Designing a minibinder against a Bacillales restriction enzyme domain protein

The target is a Type I restriction enzyme R protein N-terminal domain-containing protein from Bacillales: MNLNKLNPECYEEFEHETVLTEEDNNVRYQLKVRLKVSSKQGIYINLPLLKKLSKYLQADYKIANPPKDCDAIIIDKDSNIAYLIEMKRSSNASTNERINEQLSAGMKWLEHICFCTDTISGDYRIIKVAVMIESSRRSRSRGQQEGTVIGYDFYRKTGNSLALEFIS

The starting binder is a 74-residue minibinder: SEDRRTKDEILEEFAGNPPAQRRARALLDRLLELKESGEIDDDEDEVQDNMDFIADVVGFEARAAARAAGLPPQ

Computed backbone of the complex, before any changes:
Amino acid sequence: MNLNKLNPECYEEFEHETVLTEEDNNVRYQLKVRLKVSSKQGIYINLPLLKKLSKYLQADYKIANPPKDCDAIIIDKDSNIAYLIEMKRSSNASTNERINEQLSAGMKWLEHICFCTDTISGDYRIIKVAVMIESSRRSRSRGQQEGTVIGYDFYRKTGNSLALEFIS
Amino acid sequence: SEDRRTKDEILEEFAGNPPAQRRARALLDRLLELKESGEIDDDEDEVQDNMDFIADVVGFEARAAARAAGLPPQ
Repeated sequence: MNLNKLNPECYEEFEHETVLTEEDNNVRYQLKVRLKVSSKQGIYINLPLLKKLSKYLQADYKIANPPKDCDAIIIDKDSNIAYLIEMKRSSNASTNERINEQLSAGMKWLEHICFCTDTISGDYRIIKVAVMIESSRRSRSRGQQEGTVIGYDFYRKTGNSLALEFIS
Repeated sequence: SEDRRTKDEILEEFAGNPPAQRRARALLDRLLELKESGEIDDDEDEVQDNMDFIADVVGFEARAAARAAGLPPQ
């Protein structure tokens, strides 16, 4: 990925660990993301900020149904893996269908970014994950009672950290 | 199953699927290694969140394997 072609405000190069920040209704929450142990170098792309810095898109607050995104792309440069990450305040904040729509939109943004940065998105292994930052463990039990979640290709985690070792 | 699941409780959830159970055991053992090396916080809630995550990862992989074998996910 040729980062010289990206606005440096929308990405961070990091070693081993970074912190993702999301804001929802003036509430900030954070996710600590750690690369797998065998990896050293990562790229954090803040998709909402990248979208906001676009000169060709109308501001989200001015339109109905603005273009969707997920919260982050994490590139593991050593393993050539792109993680699409959606952060939710709680497990009750969104349905799995809506989360899937946001992560799928994140894939389209990755394809666009790769096109803009002399990269082939197909060269990345893609892993999708949703993290419920302030989730109640009771909500997890309720989700299990609602039966089988079918047809979604994303991982689901609760807590304020994500070790990529477990999904790589 | 309401707030906290032990390692043995998670493994029992996969008792009917030995490959999945072996995978869950391997990942839970890896979690212990990372905790002891200091690469993951040993805070009780964080450890439990990672254990629950491992169970979800193995469940997801098991469903994907069933689809690849032509079994209905139902």

The site combines the target's strands and loops from Asp153 to Ala163 with a helical stretch bearing Glu165, Phe166 and Ile167. The starting binder lays its second and third helices across this surface and also reaches target Arg34 and Arg137. All structures here are computed, and every binding outcome is inferred from them rather than measured. Each candidate is made from the running best and compared with it.

1. Binder Asp49, in the third helix, forms a salt bridge with target Arg137 and rests on Thr158. Would Asp49Asn be a gain or a loss for predicted binding? A gain, and this candidate becomes the running best. Asn49 keeps both neighbours, trading the salt bridge for a hydrogen bond. Binder Glu46 gains contact with target Gly159 and a hydrogen bond to the Ser161 backbone, so the neutral amide may help the helix settle against this turn.

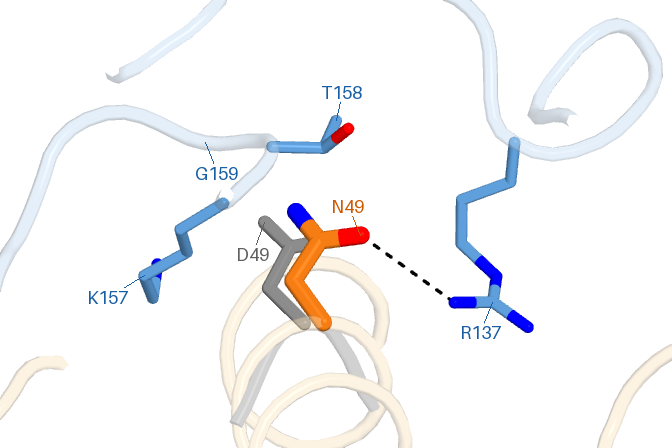
Asp49Asn is shown with the old side chain in gray, the new one in orange, and target Arg137, Lys157, Thr158 and Gly159 in blue. Dashes in these pictures mark polar contacts in a single prediction; the text follows the consensus of the predictions, so the two can differ.

2. Binder Arg4 lies in a loop near the like-charged target Arg137. In the third helix, Phe53 nestles among target Tyr155, Arg156, Lys157, Leu162, Phe166 and Ile167, while Glu61 grazes target Tyr155. How does Arg4Phe + Phe53Leu + Glu61Tyr change binding? It erodes predicted binding and is set aside. Phe4 finds no stable partner, Tyr61 hydrogen-bonds to target Arg125, and Leu53 retains only target Lys157 and Ile167. Leucine probably underfills the pocket, though its effect is not isolated.

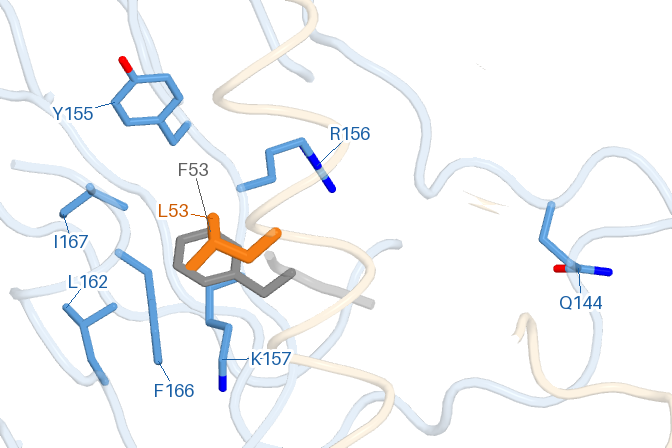
Phe53Leu is shown among target Tyr155, Lys157, Leu162, Phe166 and Ile167.

3. Binder Leu31, in the second helix, touches target Phe166, while binder Lys7 and Gly59 have no lasting target contact. Is binding preserved, improved or reduced following Lys7Arg + Leu31Met + Gly59Arg? Improved, in the prediction, and all three replacements carry forward. Arg7 stays unengaged and Arg59 brushes target Gln145. Met31 remains on target Phe166, where binder Leu34 regains contact. Better packing around that ring is plausible, but no single replacement can take the credit.

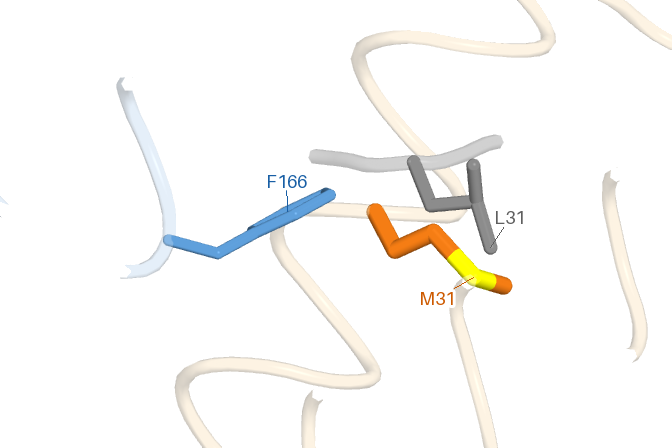
Leu31Met is shown beside target Phe166.

4. Binder Asn49 now leans on target Thr158. Would Asn49Tyr be a gain or a loss for binding? A predicted loss, so asparagine stays. Tyr49 touches target Thr158 and Gly159, but binder Glu46 loses its hydrogen bond to the target's Ser161 backbone. The bulky ring may nudge that neighbour out of position.

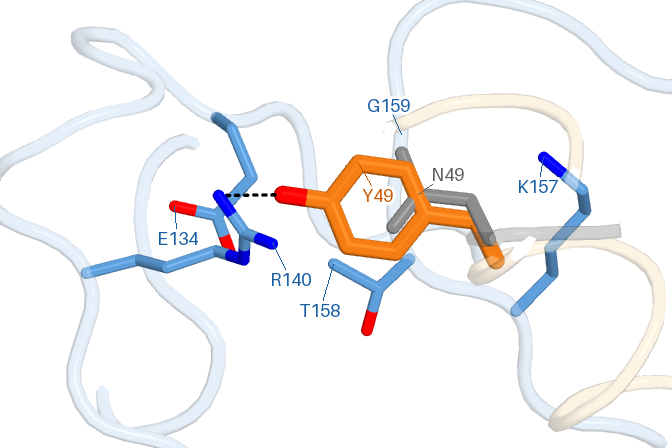
Asn49Tyr is shown near target Arg140, Lys157, Thr158 and Gly159.

5. Binder Arg30, in the second helix, makes a salt bridge with target Glu165. In the third, Ile54 touches target Phe166 and Phe60 touches target Tyr155. What does Arg30Met + Ile54Leu + Phe60Tyr do to binding? It sharply erodes modelled binding and is dropped. Met30 and Leu54 keep the same partners, but the salt bridge is gone, and Tyr60 shifts to target Val149. The missing charge pair and the displaced ring may both contribute.

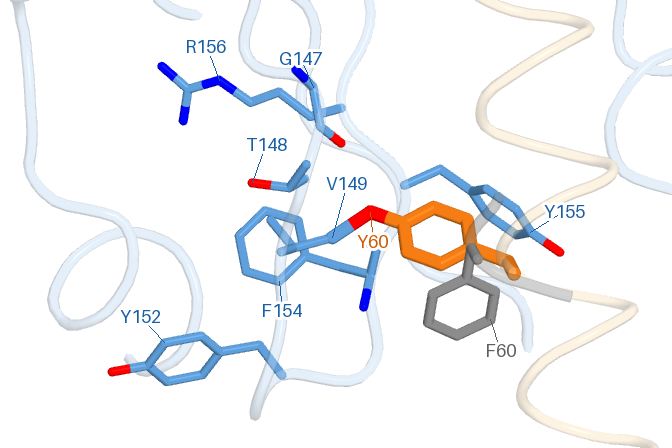
Phe60Tyr is shown with target Thr148, Val149, Tyr152 and Tyr155.

6. Binder Phe60 lies against target Tyr155. Is binding preserved, improved or reduced following Phe60Glu alone? Reduced, as computed, so phenylalanine remains. Glu60 still reaches target Tyr155 and adds Thr148. A carboxylate is probably a poorer partner for the aromatic surface, particularly with the acidic target Asp153 nearby.

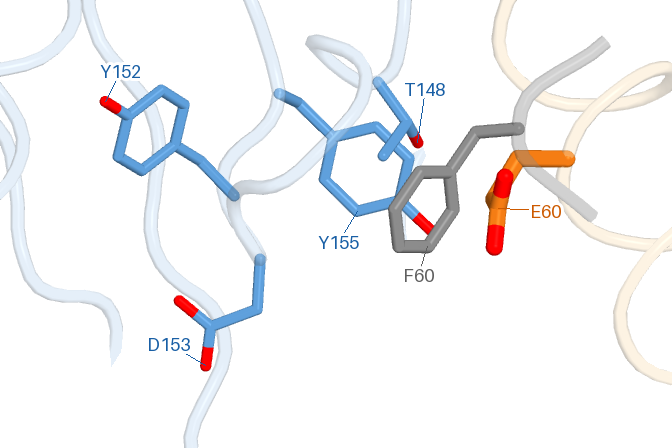
Phe60Glu is shown with target Thr148, Tyr152, Asp153 and Tyr155.

7. Binder Glu46, in the third helix, pairs with target Lys157 and hydrogen-bonds to Asn160 and Ser161. Binder Leu27 grazes target Phe166, and Phe60 covers target Tyr155. Would Leu27Trp + Glu46Leu + Phe60His be a gain or a loss? A large predicted loss, and the running best stands. The binder cannot be placed reliably, so its new contacts are unknown. Leucine cannot supply glutamate's polar bonds, which is one likely cause.

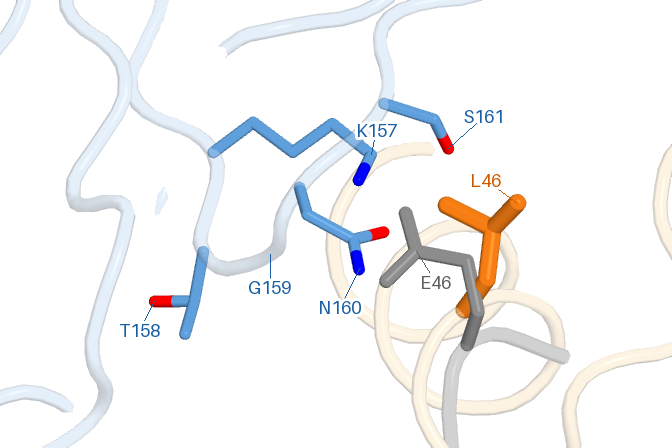
Glu46Leu is overlaid on the earlier design's pose, beside target Lys157, Asn160 and Ser161.

8. In the binder loop before the third helix, Glu39 touches target Arg34 and hydrogen-bonds to it through the backbone. Binder Asp41, in that loop, and Ala64, in the helix, lack steady partners. How does Glu39Leu + Asp41Pro + Ala64Arg change binding? It boosts predicted binding, giving a new running best. Leu39 lies against target Arg34, Pro41 meets target Ser161, and Arg64 forms a salt bridge with target Asp153. A stiffer loop and the added charge pair could each help, but their shares cannot be separated.

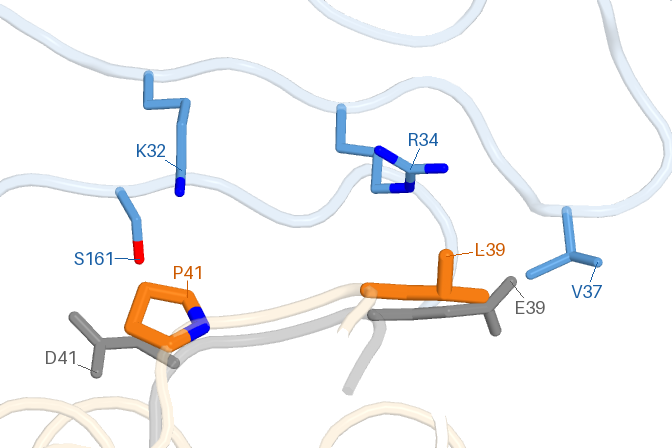
Glu39Leu + Asp41Pro is shown with target Lys32, Arg34, Val37 and Ser161.

9. Binder Leu34, in the second helix, sits against target Glu165 and Phe166. Is binding preserved, improved or reduced following Leu34Ala? Greatly reduced in the prediction, so leucine is kept. Ala34 makes no lasting contact with the target. Its methyl group is apparently too short to cover this patch, and here the cost belongs to a single replacement.

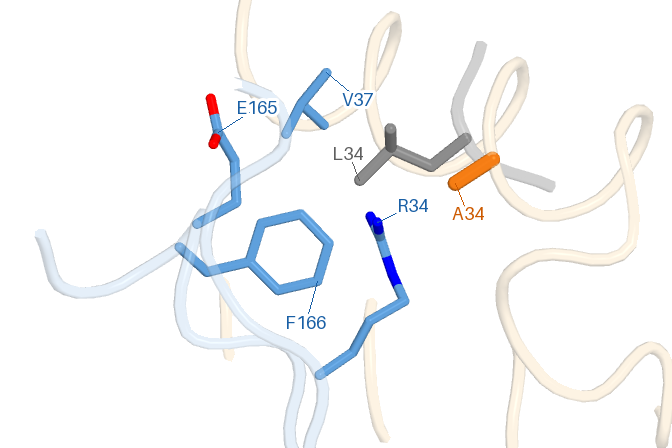
Leu34Ala is shown facing target Arg34, Val37, Glu165 and Phe166.

10. Binder Leu39 touches target Arg34, its loop neighbour Ile40 skims target Ala163 and Phe166, and Asn49 rests on target Thr158. Would Leu39Met + Ile40Met + Asn49His be a gain or a loss? A large loss in computed binding, and none is retained. Met39 moves to target Val37 and Met40 settles on target Phe166, while His49 only brushes target Arg140, Lys157 and Thr158. A ring may again fit poorly at position 49, although the altered loop could also be responsible.

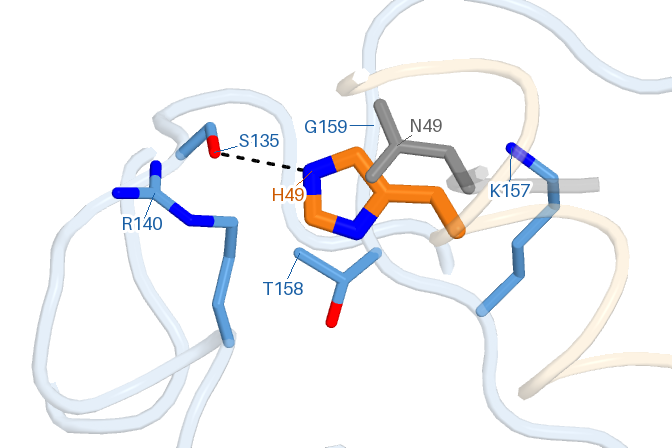
Asn49His is shown near target Arg140, Lys157, Thr158 and Gly159.

11. Binder Arg30 pairs with target Glu165, Glu46 grips the target's Lys157 to Ser161 turn, and Phe53 fills the pocket beside target Phe166. What does Arg30Val + Glu46Asp + Phe53Arg do to binding? It is predicted to erode it severely and is discarded. No dependable bound arrangement emerges. Removing a salt bridge, shortening an acid and putting a charge in a largely nonpolar pocket are all plausible causes.

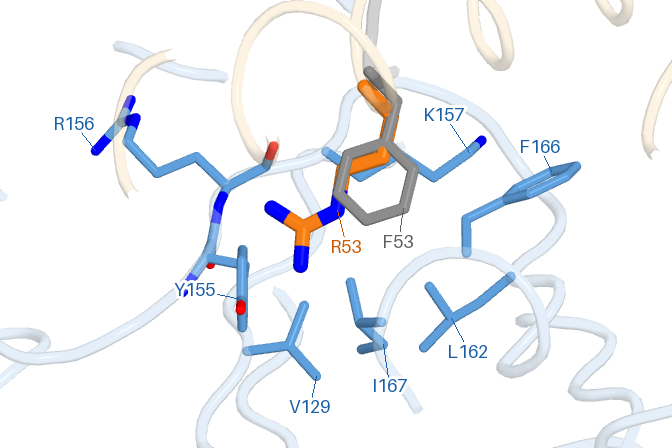
Phe53Arg is overlaid on the earlier design's pose, among target Lys157, Leu162, Phe166 and Ile167.

12. Binder Phe53 occupies that same pocket. Farther along its helix, Arg63 touches target Thr148 and Arg67 has no regular partner. Is binding preserved, improved or reduced following Phe53His + Arg63Ser + Arg67His? Strongly reduced, as modelled, leaving the running best unchanged. The binder's placement is too uncertain to read contacts from. The smaller, more polar histidine may substitute poorly for Phe53, but the other replacements cannot be excluded.

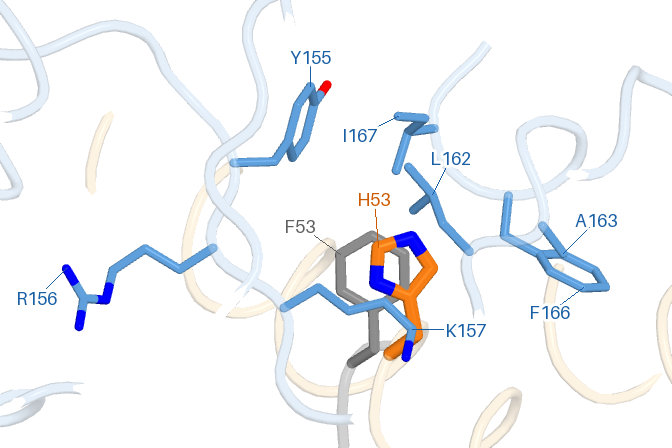
Phe53His is shown with target Tyr155, Lys157, Leu162, Phe166 and Ile167.

13. Binder Leu34 and Asn50 both touch target Phe166, with Leu34 also on target Glu165, while binder Arg23 makes no steady contact. Would Arg23Trp + Leu34Trp + Asn50Asp be a gain or a loss? A large predicted loss, so the candidate is dropped. It yields no trustworthy bound position. Tryptophan may be too bulky at position 34, and aspartate may bring an unfavourable charge beside the target's ring.

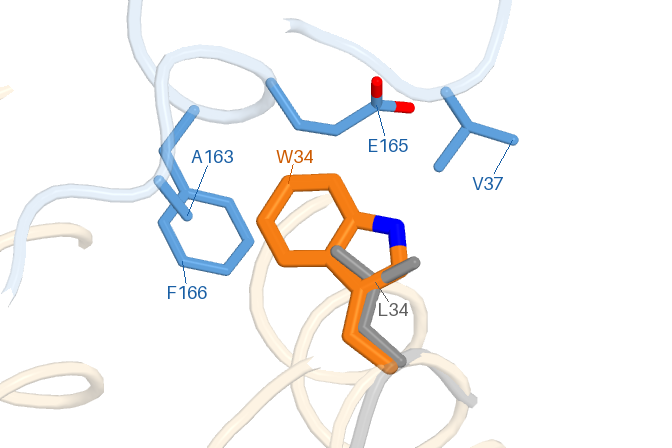
Leu34Trp is overlaid on the earlier design's pose, near target Val37, Ala163, Glu165 and Phe166.

14. Binder Leu39, Pro41 and Asn50 touch target Arg34, Ser161 and Phe166, respectively. How does Leu39Ile + Pro41Gln + Asn50Met change binding? It greatly erodes expected binding and is not carried forward. Ile39 reaches target Arg34 and Val37, but Gln41 and Met50 make only glancing contacts. Binder Leu27, Leu34 and Phe53 all lose target Phe166, suggesting that the replacements together disturb the packing around it.

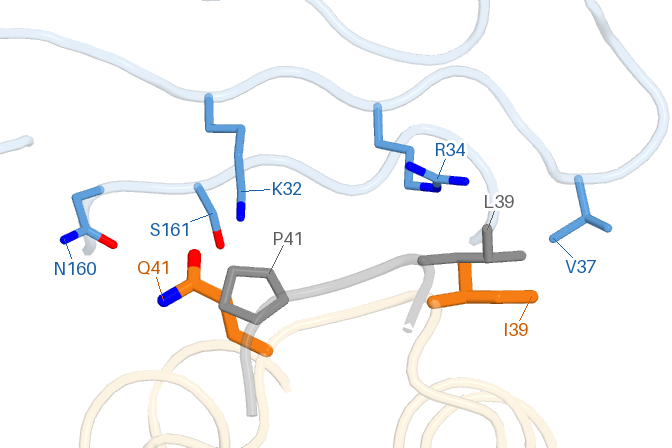
Leu39Ile + Pro41Gln is shown with target Lys32, Arg34, Val37, Asn160 and Ser161.

15. Binder Glu46 forms a salt bridge with target Lys157 and hydrogen-bonds to the target's Ser161 side chain and the backbone of Asn160 and Ser161. Is binding preserved, improved or reduced following Glu46Thr? Reduced, by prediction, so glutamate stays. Thr46 has no stable target contact, and binder Pro41 leaves target Ser161. Threonine probably lacks the reach and charge to hold the turn, and new hydrogen bonds from binder Asn49 to target Lys157 and Thr158 appear not to compensate.

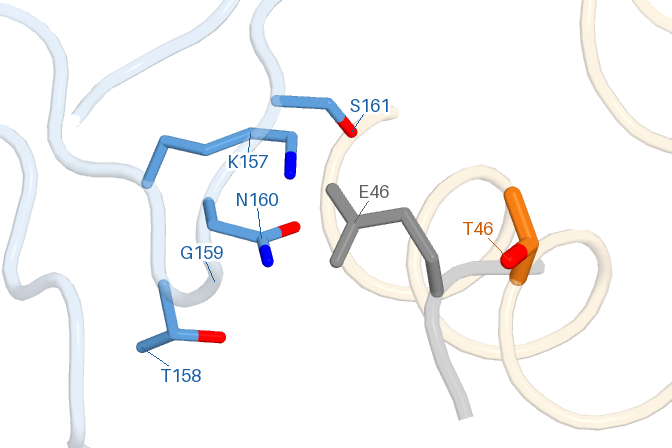
Glu46Thr is shown beside the target stretch from Lys157 to Ser161.

16. Binder Arg30, Glu46 and Arg64 form salt bridges with target Glu165, Lys157 and Asp153, respectively. Would Arg30Lys + Glu46Asp + Arg64Tyr be a gain or a loss? A large loss in predicted binding, and the running best holds. Lys30 touches target Glu165 without a salt bridge, Asp46 merely grazes target Asn160, and Tyr64 has no steady partner. Two replacements conserve charge yet lose their pairing, so length and geometry probably matter too.

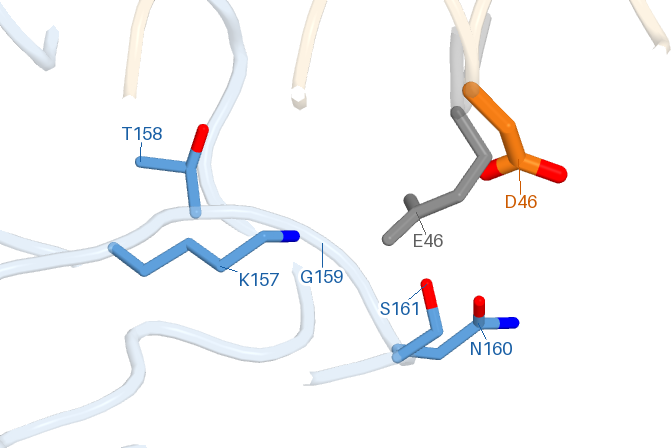
Glu46Asp is shown with target Lys157, Thr158, Gly159, Asn160 and Ser161.

The overall best is candidate 8, which is predicted to bind far better than the start and has a confidently modelled interface. It carries Lys7Arg + Leu31Met + Glu39Leu + Asp41Pro + Asp49Asn + Gly59Arg + Ala64Arg.

Its sequence is: SEDRRTRDEILEEFAGNPPAQRRARALLDRMLELKESGLIPDDEDEVQNNMDFIADVVRFEARRAARAAGLPPQ

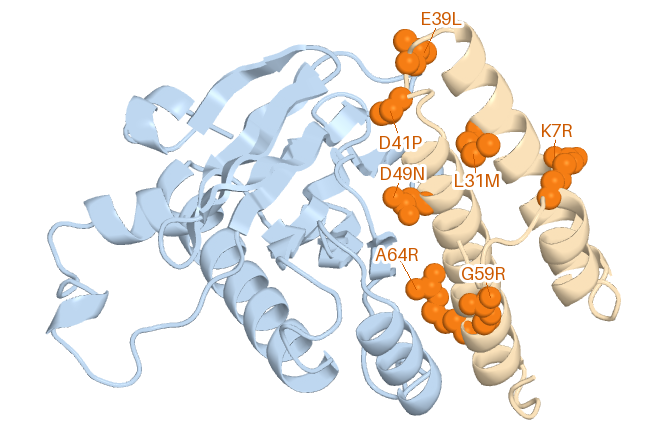
The whole final complex is shown with the target in pale blue, the binder in pale orange, and side chains that differ from the start as orange spheres.

The predictions favor a binder that surrounds target Phe166 with nonpolar side chains at Leu27, Met31, Leu34, Phe53 and Ile54, alongside the neutral Asn50. Leu34 has the most direct support, while the case for Phe53 rests on its contacts and on combined replacements. Beside target Tyr155, they favor Val57 and the nonpolar ring of Phe60.

At the target's Lys157 to Ser161 turn, the predictions favor a long acid at binder position 46 and a compact amide at 49. The best design also has Leu39 and Pro41 in its loop, and arginines at 30 and 64 facing target Glu165 and Asp153, though none of these is tested alone. The predictions argue against shortening binder Leu34 or Glu46, placing a bulky ring at 49 or an acid at 60, and, less directly, making position 53 smaller or more polar.